The starting design is a 113-residue nanobody that sits against a Streptomyces transcriptional regulator of the HxlR family, mainly through its CDR2 loop.

Target: MCGLDFDSEGRRLLDQLFDKWSLLVLEALCDRPRRFNELRQHLPAITPKSLTTCLRRLERNGVIERLVVSTDPVAIEYRITDLGRSLEAPLQAMLRWVVDHLEVVEAARSDYDERRTRSEQTRLAS

Starting nanobody: QVQLQESGGGLVQAGGSLRLSCAASGNIFSKGPVGWYRQAPGKEREFVAAIHKIGLTTYADSVKGRFTISRDNAKNTVYLQMNSLKPEDTAVYYCASDAQKYWGQGTQVTVSS

This is the structural model for those sequences.
């Protein structure tokens, strides 16, 4: 990005936090803590192994925490942390850019497609 | 309190397309993911596709590249565009909201070979 520079640790963190499953897990935890099986209901396409891996990574990065909420029987919930919630602002900024510029992007796509179509027709006719 | 109404099912030849609609009478998109599920005769209901509050979508492996889930917030409606249909896609298709808390009545999709 123009004027942005950060080291390899920052790059690795960016890759880990902005993958599809990480974003969907954080979304599912925004309103309340949830148990593993509740997260699977929110994310029916994820495998249990992938969810486990995703939760461990998010916990290791400090954006969620694992809570023992009962010990008889043992009950575990996952909760988004204050650090995890701080990702909401940058994500909303990116989504707002998409909403604000979708029409311009679609126009650019149409213009590109029209130019390629004319080029293909000229090449085929010659 | 949320009522879901599916439409757009029908009979189509293999390779054809259908678009399913799920209209809601309540606030469908603020409470959790909205998705499509299907059930063929004698089989368990299976996940097809979901769209989440932040606009990310997920798909079952069997439909990736052929089906597209989308939403129109102004119409309070979720769509399933089904292309390149196969006889194996024959099922009753259900819309579900709030992470499978509310369900529609279903719409039949039949794909003939």

Numbering runs sequentially along each chain, with no antibody scheme applied. All structures and changes in binding described here are computed predictions, and none has been measured.

In CDR2, the binder's H52, K53 and I54 gather around the target's E27, while H52 and L56 cover a hydrophobic patch at its L23 and L24. The backbone of binder T57 hydrogen-bonds to target K20, and T58 rests on target W21 and A45. Framework residue F47 lies against the target loop at P44 and A45. P33 in CDR1 and A99 in CDR3 both meet the target's H42, and Q100 hydrogen-bonds to the backbone of its Q41.

Each mutant is compared with the reference, the best design up to that point. Mutations are always in the binder.

The first mutant combines Y59D and A99D, and it scores above the starting design. Position 59 only grazes target A45 with either side chain. At 99, alanine simply leaned on target H42, whereas aspartate forms a salt bridge with R34, hydrogen-bonds to H42 and makes a backbone hydrogen bond with Q41. Binder K53 loses its packing against E27. An acid beside an arginine is the likely source of the gain, though the mutations are not tested separately. Both carry forward.

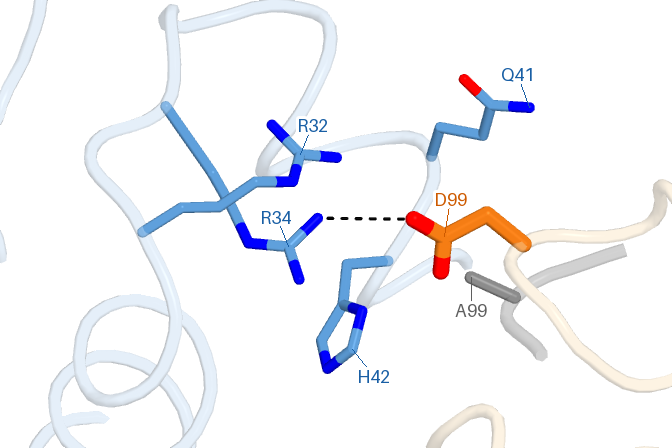
A99D beside target R32, R34, Q41 and H42, with the old side chain in gray, the new one in orange and the target's residues in blue. Dashes in these pictures mark polar contacts in a single prediction; the text counts only contacts that most of the models share.

P33I with T57I scores far below the reference. Isoleucine at 33 keeps the contact with target H42 and extends to P44, while position 57 loses its backbone hydrogen bond to K20. Extra bulk may shift the nanobody enough to loosen that edge of CDR2, but either mutation could be responsible.

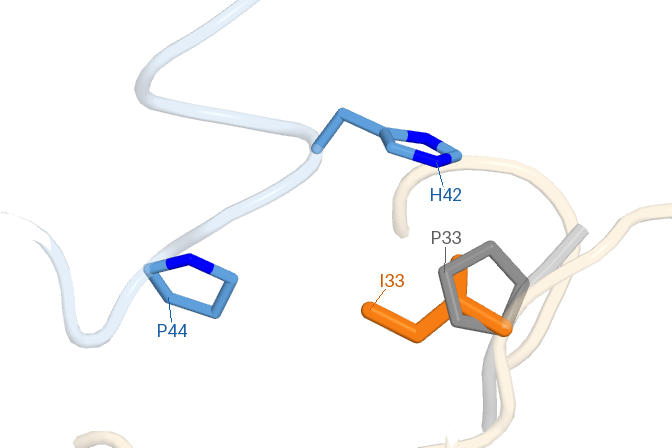
P33I near target H42 and P44.

Next come H52Y and I54L, which together score above the reference. Histidine at 52 touched target L24 and hydrogen-bonded to E27. Tyrosine gives up E27 but keeps L24, packs against H42 and L43, and hydrogen-bonds to the backbone of H42. A longer ring with a polar tip seems well suited to spanning this gap. Leucine at 54 lies against E27 as isoleucine did, and restores a backbone hydrogen bond to it. The pair joins the reference.

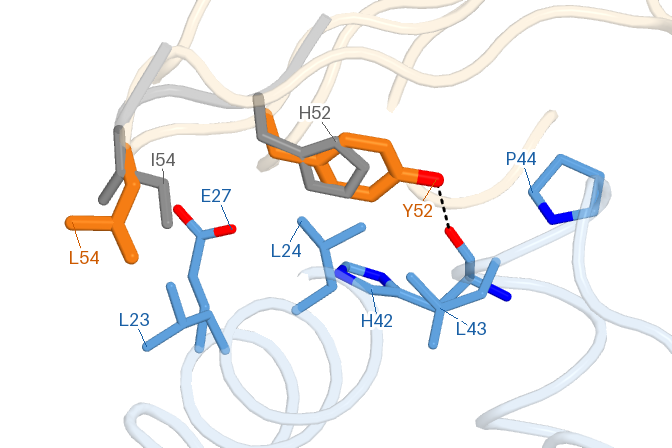
H52Y and I54L among target L23, L24, E27, H42, L43 and P44.

Y52L paired with L56T lands far below the reference. The mutant cannot be placed reliably on the target, so its contacts are unknown. It removes the tyrosine's ring and hydroxyl, and puts a smaller, more polar residue over target L23 and L24. Either could plausibly weaken the hydrophobic center of the interface.

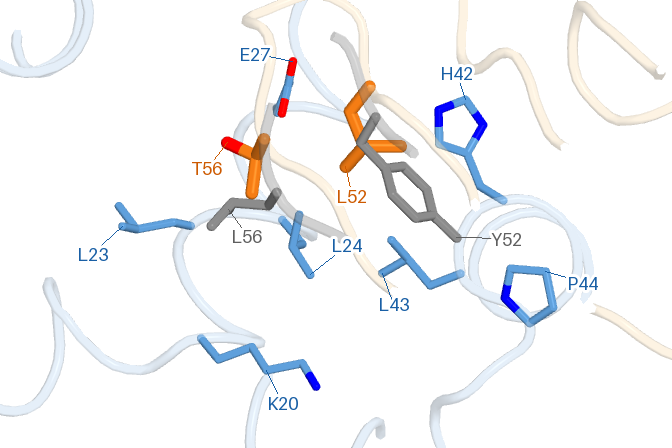
Y52L and L56T, with target residues including L23, L24, E27 and H42.

With K53R and Q100R, the design scores level with the reference. Arginine at 53 keeps lysine's contacts with target E27 and adds a salt bridge to D31. At 100, arginine hydrogen-bonds to the backbone of Q41, which the reference's glutamine only brushes. These additions bring no net gain, perhaps because exposed polar groups are already well satisfied by water. Neither mutation is kept.

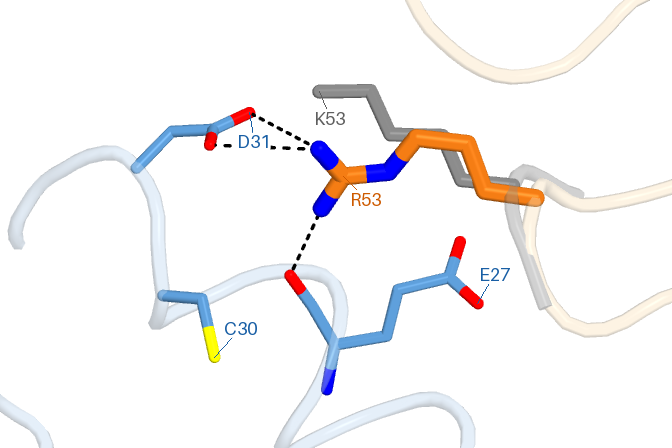
K53R beside target E27, C30 and D31.

The T58N and Q100M mutant scores far below the reference. Asparagine still sits on target W21 and A45, and methionine loses only a faint contact with Q41, so the contacts do little to explain the drop. One possibility is that threonine's methyl group suits this nonpolar spot better than an amide does.

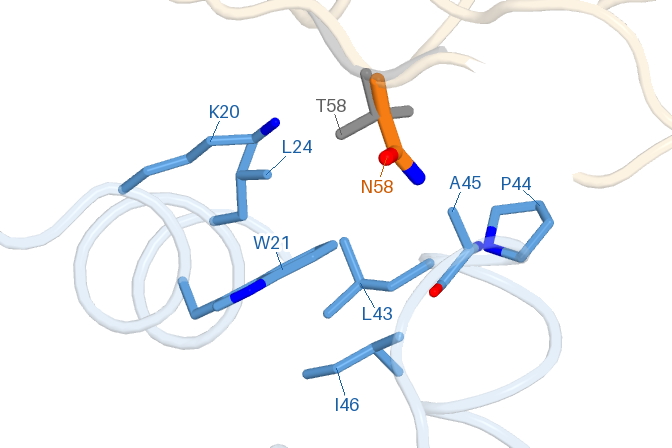
T58N, with surrounding target residues including W21, P44 and A45.

Combining P33L with K53Y also puts the design far below the reference. Leucine at 33 reaches target P44 as well as H42, as isoleucine did. Tyrosine at 53 hardly meets E27, and the backbone hydrogen bond there is gone. Losing a positive charge near this acidic residue may add to any crowding at 33.

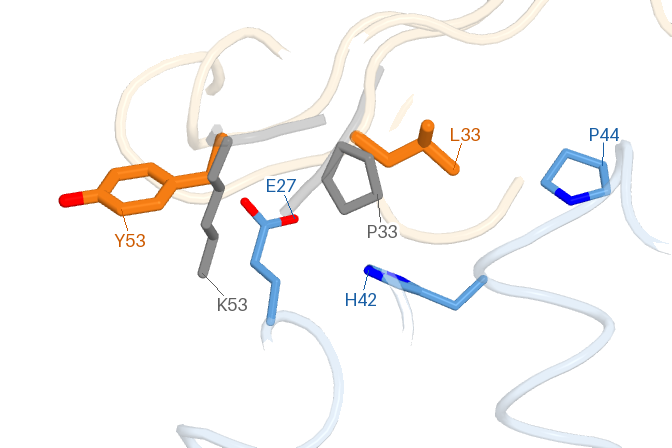
P33L and K53Y near target E27, H42 and P44.

P33M with L54H scores below the reference. Methionine likewise extends to target P44. Histidine at 54 leaves E27 for L95, and the backbone hydrogen bonds at binder positions 53, 54 and 57 all disappear, suggesting that CDR2 has slipped. Every hydrophobic replacement at 33 has reached P44 in a lower-scoring design, though always alongside another mutation.

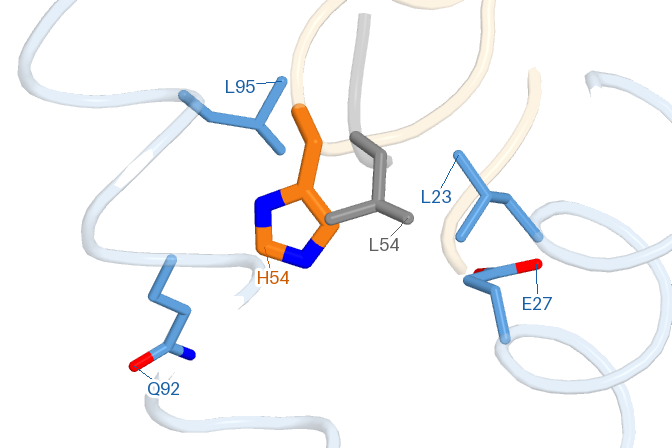
L54H among target L23, E27, Q92 and L95.

On its own, T57V scores about even with the reference and is not adopted. The hydrogen bond to target K20 uses the binder's backbone, so it survives when threonine's hydroxyl becomes a methyl group. Binder L54 also picks up a contact with target L91. The hydroxyl at 57 appears dispensable.

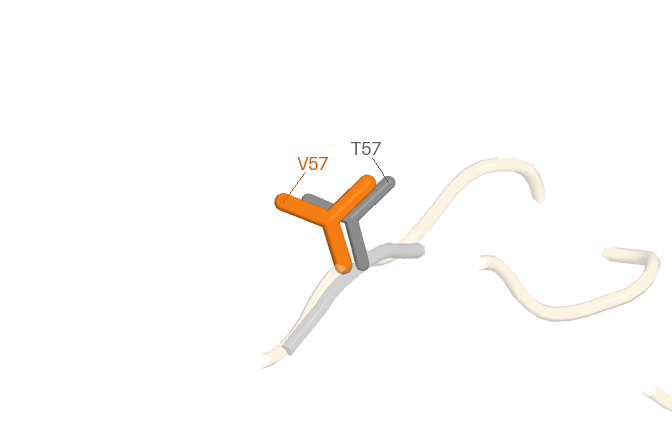
T57V, with no target residue close enough to be drawn.

Q100S scores neither above nor below the reference, which stays as it is. Serine gives up glutamine's slight contact with target Q41, and binder L54 again touches L91. Position 100 seems to contribute little, which makes T58N the likelier cause of the earlier drop with Q100M.

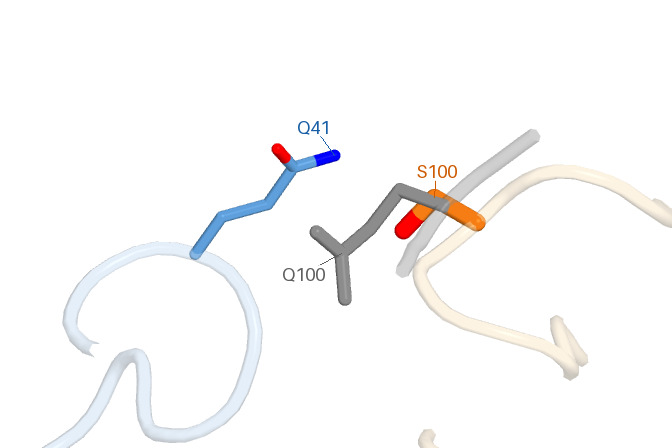
Q100S near target Q41.

The single mutation P33E scores above the reference and is carried forward. Glutamate packs against target H42 as proline did, without extending to P44. Elsewhere, binder D99 gains a salt bridge to target R32, and L54 touches L91. The L91 contact also appeared in mutants that scored level, so it is an unlikely explanation. More plausibly, added negative charge suits this arginine-bearing side of the target, although E33 forms no salt bridge itself.

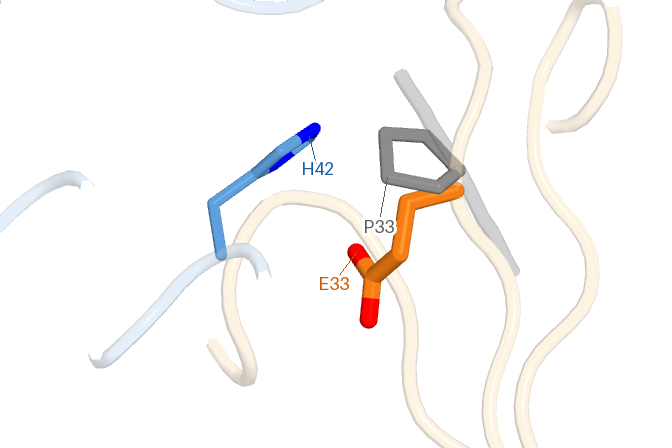
P33E beside target H42.

L54R scores far below the new reference. Arginine forms a salt bridge with target E27 and reaches Q92 and L95, but loses leucine's backbone hydrogen bond to E27 and its packing on L91. Further along the loop, binder T57 lets go of K20 and T58 leaves A45. The long, charged side chain appears to displace CDR2, at a cost the salt bridge does not repay.

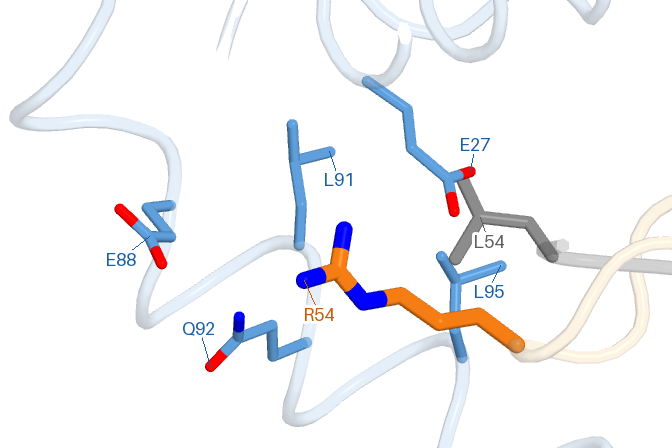
L54R among target E27, E88, L91, Q92 and L95.

A smaller polar residue at the same position, L54N, scores below the reference. Asparagine keeps the backbone hydrogen bond to target E27 and adds a side-chain one, but no longer touches L91. With L54R, this suggests that the position favors a compact hydrophobic side chain over a polar partner for E27.

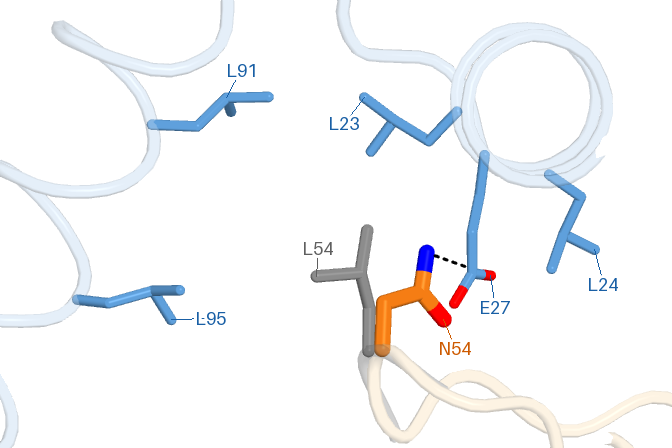
L54N among target L23, L24, E27, L91 and L95.

Y52W together with D99E falls far below the reference, and no dependable binding pose emerges. Both changes look conservative. However, tryptophan is bulkier and lacks the hydroxyl that tyrosine offers the backbone of target H42, while glutamate holds its charge farther out than the aspartate that engages R32 and R34. Either might spoil a close fit.

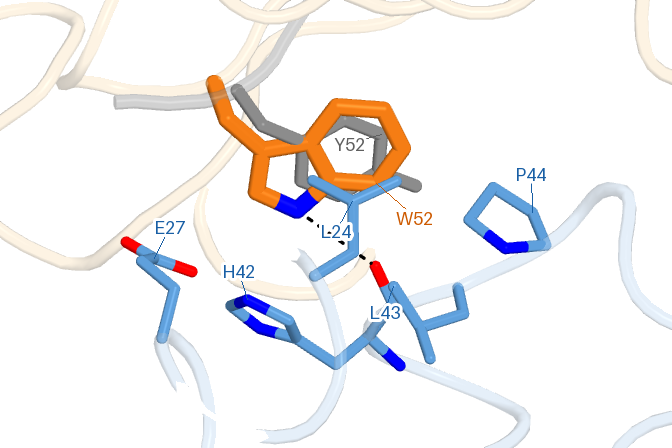
Y52W near target L24, E27, H42, L43 and P44.

Y52L, this time with D59N, scores far below the reference and again leaves the pose uncertain. Binder D59 only skims target A45, so suspicion falls mainly on the loss of tyrosine, although the lost charge could also matter. Every mutant that replaces Y52 has lacked a reliable pose.

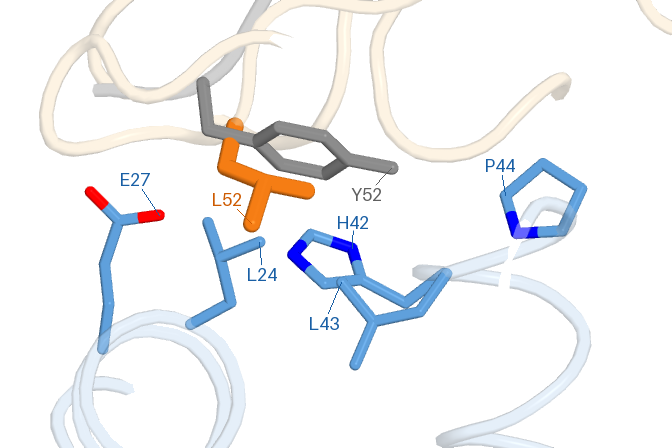
Y52L laid onto the earlier design's pose, near target L24, E27, H42, L43 and P44.

The pairing of L54Y and D99Q scores far below the reference. Tyrosine at 54 touches target E27 and L95 but loses the backbone hydrogen bond and L91, much as arginine did. Neutral glutamine at 99 keeps only the packing on H42, giving up the salt bridges to R32 and R34 and the hydrogen bonds to Q41 and H42. Both losses probably contribute.

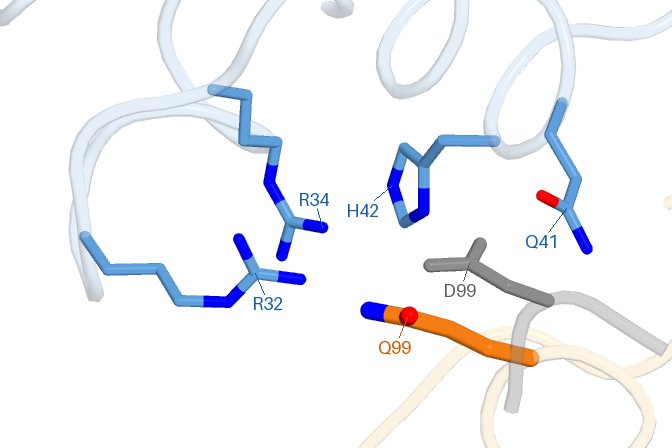
D99Q beside target R32, R34, Q41 and H42.

The best design overall is the reference established by P33E, which also carries H52Y, I54L, Y59D and A99D. It scores far above the starting nanobody in predicted binding, and its interface is modelled with confidence.

Final nanobody: QVQLQESGGGLVQAGGSLRLSCAASGNIFSKGEVGWYRQAPGKEREFVAAIYKLGLTTDADSVKGRFTISRDNAKNTVYLQMNSLKPEDTAVYYCASDDQKYWGQGTQVTVSS

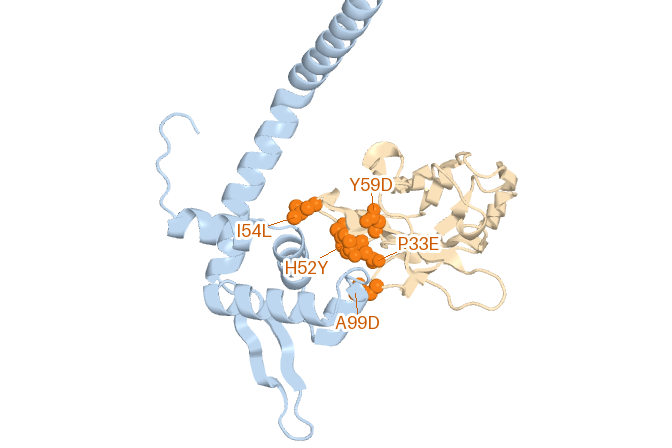
The whole final complex, with the target in pale blue, the binder in pale orange and the side chains that differ from the start as orange spheres.

Against this target, the predictions favor a closely seated CDR2 flanked by acidic residues in CDR1 and CDR3. Tyrosine at binder position 52 spans target L24, H42 and L43, and leucine at 54 fits by E27 and L91. Around them, the best design keeps L56 over target L23 and L24, T58 on W21 and A45, F47 on P44 and A45, and backbone hydrogen bonds to E27 and K20. Aspartate is favored at 99, facing target R32 and R34, and glutamate at 33, beside H42.

There is some freedom at 53 (lysine or arginine), 57 (threonine or valine) and 100. The predictions argue against polar or bulky residues at 54 and, less firmly because these changes came in pairs, against replacing Y52, D99 or T58 or placing large hydrophobic residues at 33. An added salt bridge or hydrogen bond is not expected to help if it costs CDR2 its fit.